Student: How does a small protein grip a surface where aromatic and aliphatic side chains sit among charges and exposed backbone groups? It has to cover the greasy parts without leaving polar atoms stranded. Here the target is an N-acetyltransferase from Hyphomicrobiales, and the binder is a 76-residue miniprotein.

Target: MGDFKRLGLSAPEPLSEAHDPAGFSSGKPAMDSWLRELAFHNQAYDFSRTFVICDQNGKVRAFYALCAGMILRKDATKKIAPHGSPSEIPVALLARLAVAEDLQGKGVGKALLSNALRNAASASQVVAFRAVMVDAIDDEASAFYRRFGFASTRISPMKLILPMQDIVASLNAAVAR

Starting binder: MREKYREVVEEFKRLLKSSSSEEAARRLVEDIKREYSEEEIRELYRFFRENPIGFIVNGKPYLLQAYVDLFERFLR

This is the structural model for those sequences.
């Protein structure tokens, strides 16, 4: 029941000039400043894609950013890098995910992550992605991602990864029809 | 800083079209050393470590952040 409409929120949509990010406050200043200062620029040059959830007044209430990425075979586990894997393994990077402070604890983050994983799985049908990788900004974020099956890479305990086959399996299992 | 990191990203993408990732990184560092001061280079590398930038060249995805340690190795 990840219905954003039930919470008075839009569905996730690409960041555009119609959206108002100025007042966004997640309690994590680095996330807030990235949205205000870099998101539009990076989207204009295809360095990342930012998706936003807005209220009925067009104010940004949550967002995530996806970009192309890779992990070196030496940094991956056997599950990600089986025998014969290329030295540079393609991944979809969920670079950022943040929810406005007053919306936290209401399931928005989980619903937003589920949307991001569906988009990554869809994209993997066109561009091969072995996994989704995330950058956790702090221990709280790391704990959040681990609850959804993300595990540490060899790069850092804050760089976590979830195999695409596990994402697809979860999506298929969740749908009775 | 926006124009500076964009130019470096586009240069790396161009080099990747015709070189291995290691050779492209080596050539990029040579170009950076001619264009920027040591302090500017340190600022660029810090920015790349802190700000994931991804792109696709010849059907292969790249993450610039993953190459920063290699860039530093070629700097010295």
């Amino acid at each position: 029941m990840g219905d954003f409409k039930r919470l008075g929120l839009s569905a996730p949509e690409p960041l555009s000039e119609a959206h108002d990010p100025a007042g966004f406050s997640s309690g994590k200043p680095a996330m807030d400043s990235w949205l205000r200062e870099l998101a539009f620029h990076n989207q204009a040059y295809d360095f990342s894609r930012t998706f936003v959830i807005c209220d009925q007044n067009g104010k940004v209430r949550a967002f995530y950013a996806l970009c192309a990425g890779m992990i070196l075979r030496k940094d991956a586990t056997k599950k990600i890098a089986p025998h014969g894997s290329p030295s540079e393994i393609p991944v979809a990077l969920l670079a950022r995910l943040a929810v406005a402070e007053d919306l936290q604890g209401k399931g928005v983050g989980k619903a937003l992550l589920s949307n991001a994983l569906r988009n990554a799985a869809s994209a993997s049908q066109v561009v091969a992605f072995r996994a989704v990788m995330v950058d956790a900004i702090d221990d709280e974020a790391s704990a959040f991602y681990r609850r959804f099956g993300f595990a540490s890479t060899r790069i850092s305990p804050m760089k976590l990864i979830l195999p695409m086959q596990d994402i697809v399996a979860s999506l298929n299992a969740a749908v009775a029809r | 800083m926006r124009e500076k990191y964009r130019e470096v990203v586009e240069e790396f993408k161009r080099l990747l079209k015709s070189s291995s990732s290691e050779e492209a990184a080596r050539r990029l560092v040579e170009d950076i050393k001619r264009e920027y001061s040591e302090e500017e280079i340190r600022e660029l590398y810090r920015f790349f470590r802190e700000n994931p930038i991804g792109f696709i060249v010849n059907g292969k995805p790249y993450l610039l952040q993953a190459y920063v340690d290699l860039f530093e190795r070629f700097l010295r």

Tutor: Every structure and outcome here is a computed prediction, untested by experiment. At the start, the binder's first helix lies against target H41, Y45 and F47. A loop and two strands reach target F47, P90 and L93, and the fourth helix meets target M70 and E88.

Student: Does G54H make this binder stickier to the target?

Tutor: No, it is predicted to be less sticky. Binder G54, in the first strand, makes a backbone-to-backbone hydrogen bond with target F47. The histidine mutant has no reliable placement, so its contacts are unknown. Possibly such a close backbone approach leaves little room for a side chain. The starting binder remains the parent sequence, on which changes are made.

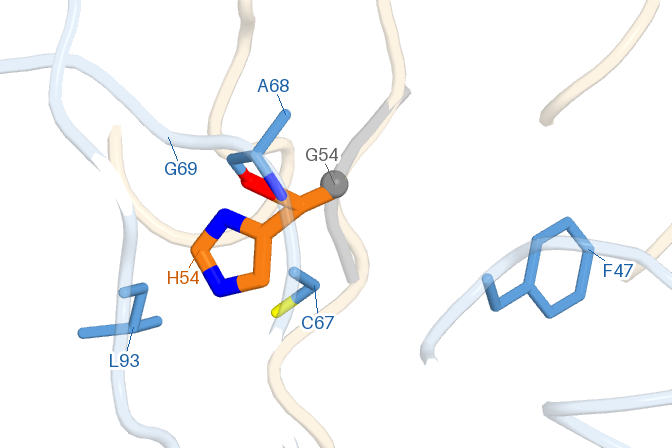
Binder change G54H, with the old residue gray, the new one orange, and target F47, C67, A68, G69 and L93 blue. The close-ups each come from a single predicted structure, whose polar contacts are dashed; the text goes by what most predictions agree on, which may be fewer bonds.

Student: What do R2I and I53M together do to binding?

Tutor: Improvement is the prediction. In the first helix, binder R2 lies against target H41 and hydrogen bonds to the backbone of target E37. Isoleucine gives up that bond but rests on target L38 and H41, a reasonable setting for a hydrocarbon. In the loop, methionine keeps the contact with target F47, while binder N51 gains hydrogen bonds to target W34 and N42 and contact with L38. This mutant cannot divide the credit, and both changes enter the parent sequence.

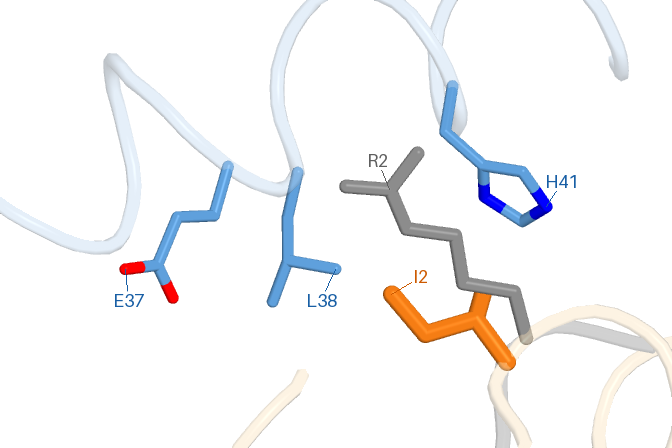
Binder change R2I beside target E37, L38 and H41.

Student: With A66N, would you call the result a stronger or weaker binder?

Tutor: Stronger, by prediction, and it is kept. Both residues only graze target M70 from the fourth helix. Binder P52 shifts from target L93 to R96, while binder K60 and P61 lose touch with target E88 and F129, respectively. These contacts do not clearly explain the gain.

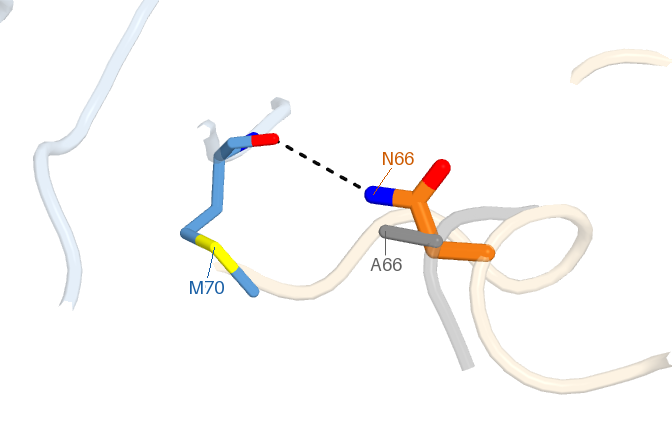
Binder change A66N beside target M70.

Student: If M53V were the only difference from the parent sequence, would binding remain the same?

Tutor: No, it is expected to decrease, so methionine stays. Valine still meets target F47, but binder N51 and P52 lose their hydrogen bonds to target N42, and P52 leaves target R96. New first-helix contacts with target L38, H41 and N42 apparently do not compensate. A short, branched side chain may seat the loop less well.

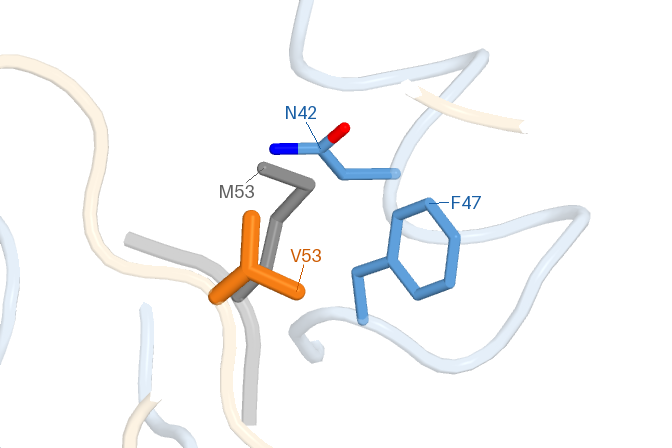
Binder change M53V near target N42 and F47.

Student: Do P52D and Q65S make the binder stickier?

Tutor: No, far less sticky in the prediction. In the loop, binder P52 rests on target A95 and R96, with a backbone hydrogen bond to target N42. Aspartate touches target L93 and A95 and forms a salt bridge with R96, but lacks that hydrogen bond. In the fourth helix, Q65S removes a faint contact with target D135. Losing proline's rigidity may outweigh the charge pair, although neither change is isolated. Both are dropped.

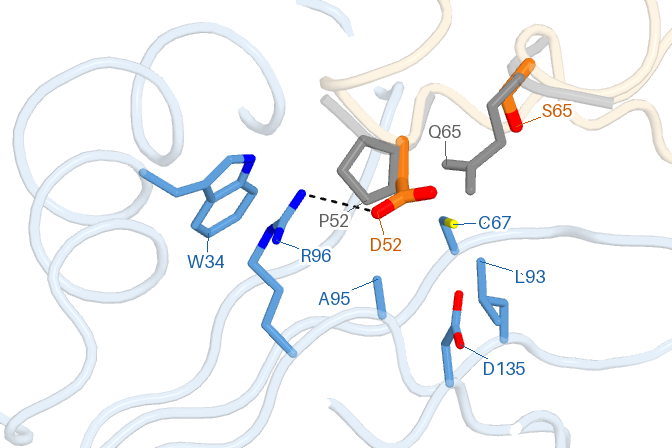
Binder changes P52D and Q65S with target W34, C67, L93, A95, R96 and D135.

Student: Describe the binding consequence of R6F.

Tutor: Improvement, and the predicted gain is large. From the first helix, arginine and phenylalanine both lie against target H41, Y45 and F47, but an uncharged ring probably fits this aromatic cluster better. Other contacts appear too: binder I2 with target L38, binder E10 with target Y45, and binder F55 with target F47. F6 joins the parent sequence.

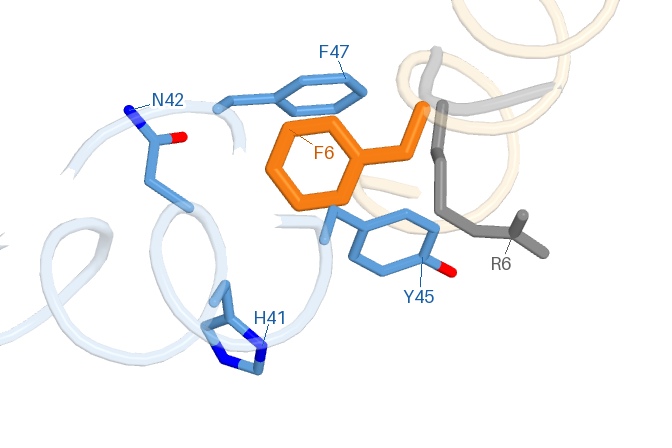
Binder change R6F among target H41, N42, Y45 and F47.

Student: Would I32V give a stronger or weaker binder?

Tutor: Neither; predicted binding is comparable. This second-helix position has no lasting target contact with either residue, so trimming a methyl group plausibly matters little. The parent sequence keeps I32.

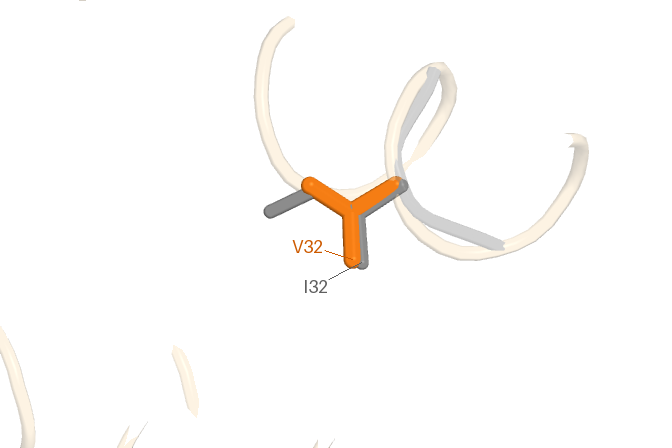
Binder change I32V, with no target residue close enough to draw.

Student: With E10F as the only difference, would binding stay the same?

Tutor: No, it is predicted to fall sharply. Binder E10, in the first helix, lies against target Y45. Phenylalanine loses that contact and only brushes target F47, while binder P52 leaves target R96. Being near an aromatic patch seems insufficient to make another ring useful. E10 stays.

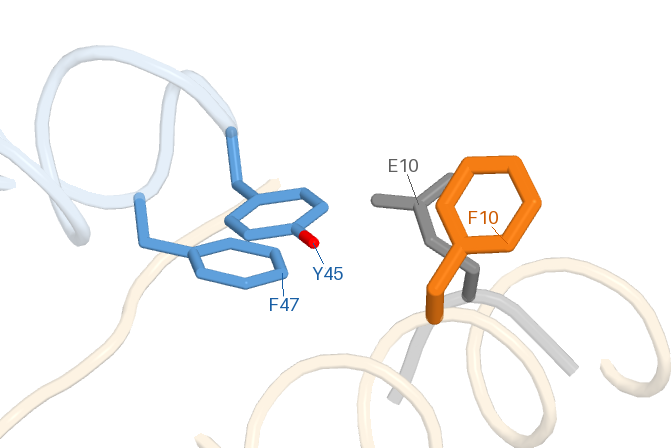
Binder change E10F near target Y45 and F47.

Student: Does P61T make the binder stickier?

Tutor: No, it is modelled as much less sticky. In the second strand, binder P61 sits against target P90. Threonine keeps that contact, adds target A68 and hydrogen bonds to the backbone of target G69. Elsewhere, binder F6 gains target N42 and binder P52 loses target R96. Proline's constraint on the backbone may be worth more than the added contacts, and it is retained.

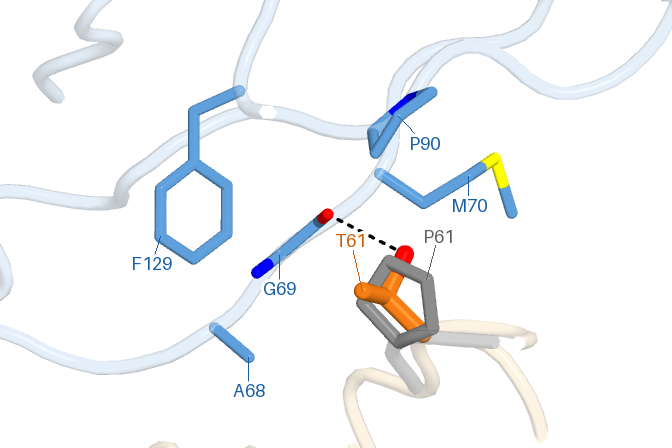
Binder change P61T with target A68, G69, M70, P90 and F129.

Student: What verdict describes the effect of E10F with L63Q on binding?

Tutor: Decline, according to the prediction. This time binder F10 rests on both target Y45 and F47. In the second strand, glutamine keeps leucine's contact with target L93 and adds a hydrogen bond to the backbone of target A68. The loss is milder than with E10F alone, so L63Q may offset some of it, but its effect by itself is unknown. Neither change is kept.

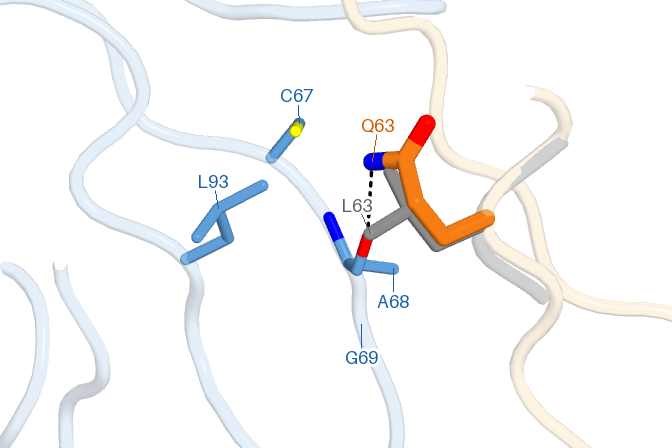
Binder change L63Q near target C67, A68, G69 and L93.

Student: Would you call the F6Q mutant stronger or weaker?

Tutor: Much weaker, as computed. Glutamine still reaches target Y45 and F47 but loses H41, and the contacts of binder I2, E10 and F55 that arrived with phenylalanine disappear. Since arginine also does less well, the ring seems to seat this helix better than a flexible polar chain does. F6 remains.

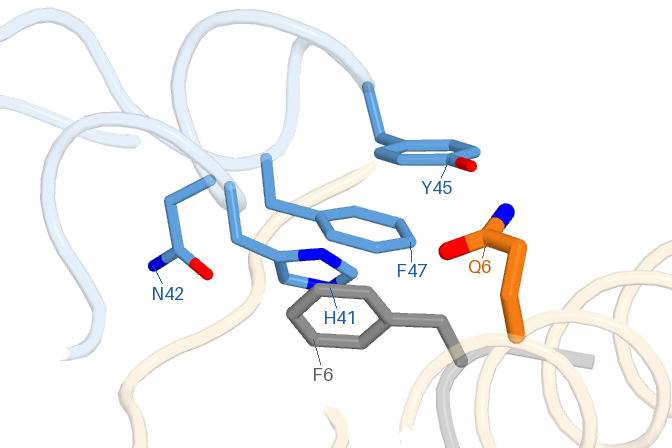
Binder change F6Q among target H41, N42, Y45 and F47.

Student: If L75Y were the only change, would binding remain the same?

Tutor: Yes, it is expected to stay about the same. Neither residue holds a steady target contact from this part of the fourth helix, so the ring has no evident partner. The parent sequence is unchanged.

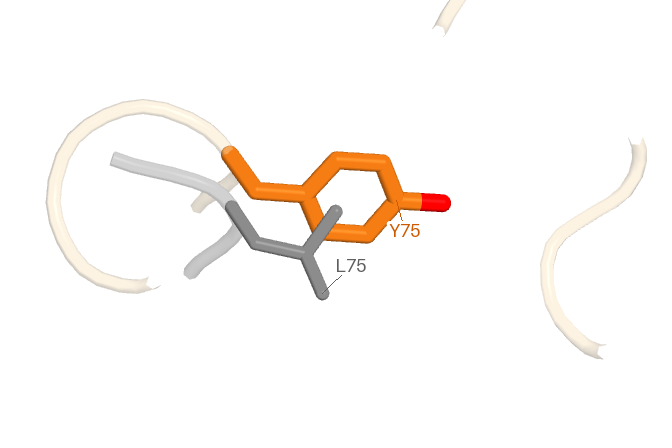
Binder change L75Y, with no target residue near enough to show.

Student: Do M53W and G54M make the binder stickier?

Tutor: No, it is predicted to be far less sticky. Both parent residues engage target F47, binder M53 by packing and G54 through its backbone. The mutant cannot be placed with confidence. Crowding where the loop enters the strand is plausible and agrees with G54H, but either change could be responsible. Both are discarded.

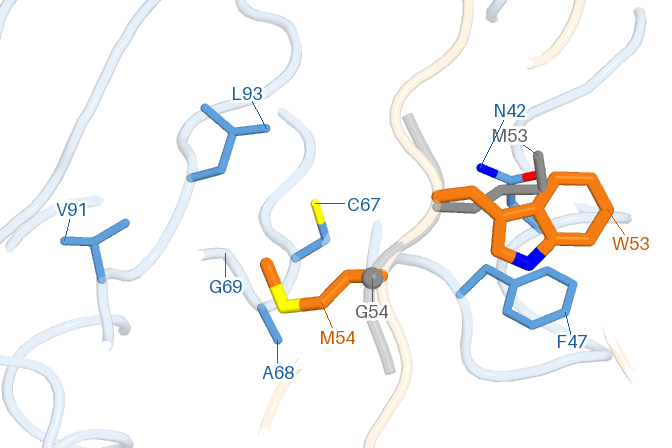
Binder changes M53W and G54M, laid onto the parent's pose, with target N42, F47, C67, A68, G69, V91 and L93.

Student: Give me a verdict on the effect of M53I on binding.

Tutor: Decline is the prediction. Isoleucine still touches target F47, and binder F6 gains target N42, so the contacts offer little explanation. This reversal does isolate half of the earlier R2I and I53M pair, supporting methionine in the present parent sequence, where it stays. Like valine, isoleucine branches next to the backbone, which may suit this loop poorly.

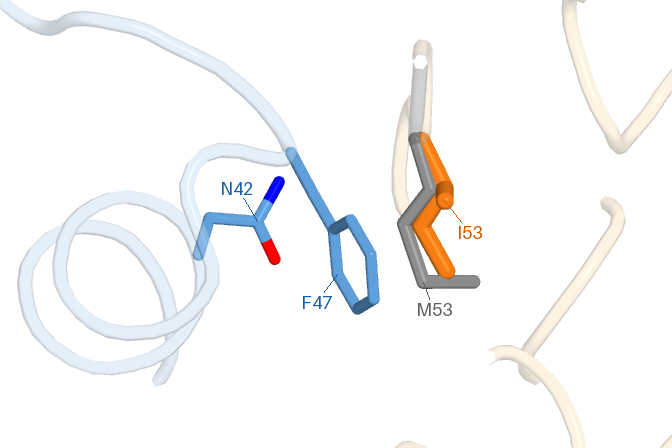
Binder change M53I beside target N42 and F47.

Student: Is the binder stronger or weaker with Y5M?

Tutor: Neither; computed binding is much as before. In the starting design, binder Y5 hydrogen bonds to target H41 and N42, but in this parent sequence it has no persistent target contact, and neither does methionine. Along the same helix, binder F6 gains target L38 and N42 and binder E10 gains target F47, without evident benefit. Y5 stays.

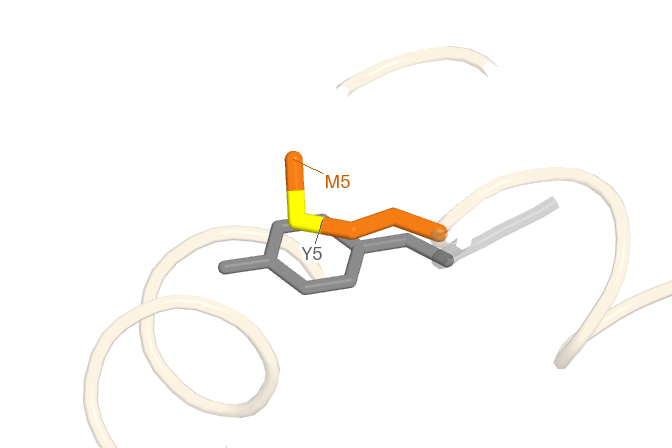
Binder change Y5M, with no target residue within drawing range.

Student: If E10Y and M53Q were the only differences, would binding hold steady?

Tutor: No, it is predicted to drop steeply. Binder E10 and M53 normally lie against target Y45 and F47, respectively, and the mutant has no trustworthy pose to compare. Other replacements at both positions also fare poorly, so neither change can be singled out. Neither is carried forward.

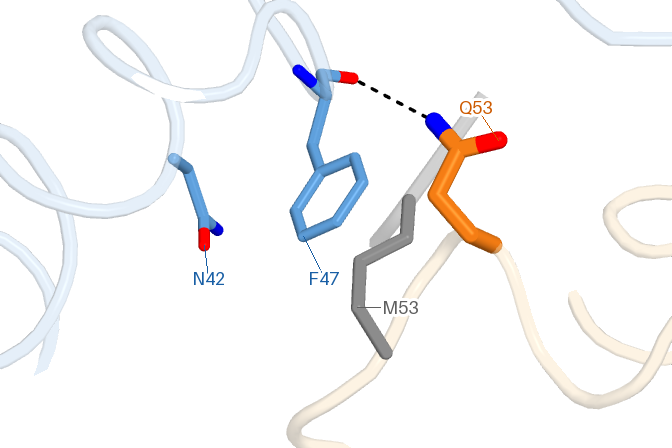
Binder change M53Q near target N42 and F47.

Student: Do I2M and P61K make the binder stickier?

Tutor: No, much less sticky by prediction. Binder I2 and P61 rest on target L38 and P90, respectively, but the mutant's placement is too uncertain to assign contacts. Losing proline could explain the decline, as with P61T, though I2M may contribute. Both are dropped.

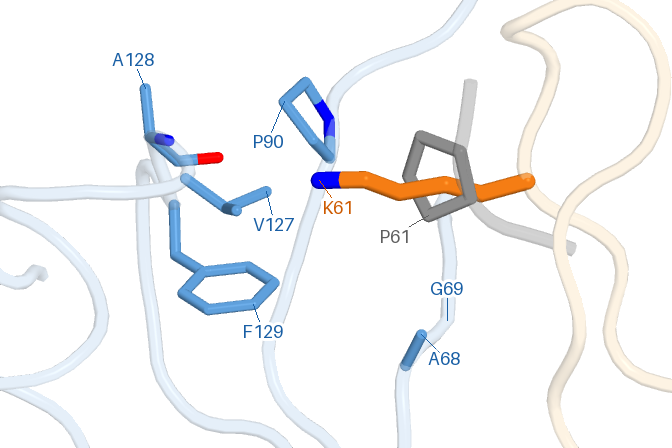
Binder change P61K with target A68, G69, P90, V127, A128 and F129.

Student: What is the binding consequence of V9A?

Tutor: None; modelled binding is about the same. Alanine still reaches target F47 from the first helix, suggesting that valine's extra bulk is dispensable. Binder F6 gains target L38 and N42, while binder P52 exchanges its contacts with target N42 and R96 for L93. The parent sequence keeps V9.

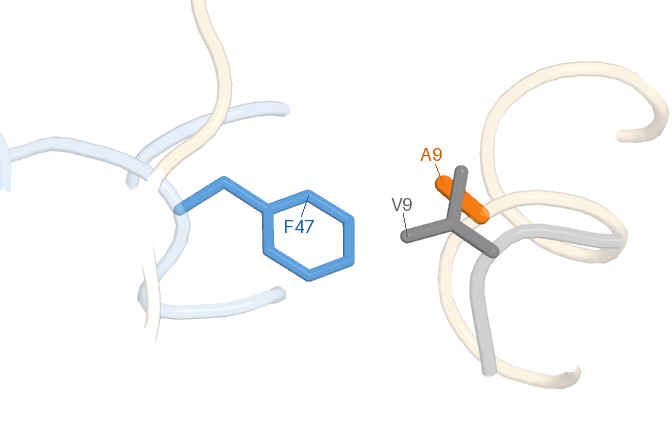
Binder change V9A beside target F47.

Student: Which design is best overall?

Tutor: The one carrying R2I, R6F, I53M and A66N. It is predicted to bind far better than the start, with a confidently modelled interface in which binder N66 hydrogen bonds to the backbone of target M70.

Final binder: MIEKYFEVVEEFKRLLKSSSSEEAARRLVEDIKREYSEEEIRELYRFFRENPMGFIVNGKPYLLQNYVDLFERFLR

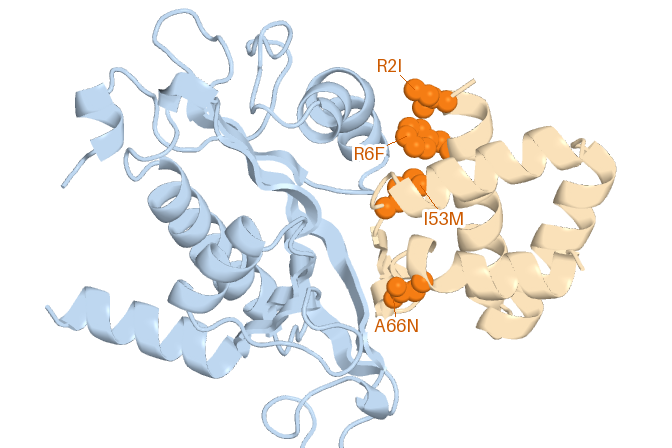
The whole final complex, with the target pale blue, the binder pale orange, and side chains that differ from the start as orange spheres.

Student: What does this target want from a binder?

Tutor: The predictions favor phenylalanine at binder position 6 against target H41, Y45 and F47, with glutamate rather than another ring at 10. In the binder's loop and first strand, they favor N51 bonding to target W34 and N42, proline at 52, unbranched methionine at 53, and glycine at 54 pairing with the backbone of target F47. Proline is preferred at binder position 61, against target P90, and asparagine over alanine at 66. The changes tried at binder positions 5, 9, 32 and 75 matter little. The predictions argue against bulk at 54, valine or isoleucine at 53, and giving up an interface proline for a new hydrogen bond or salt bridge.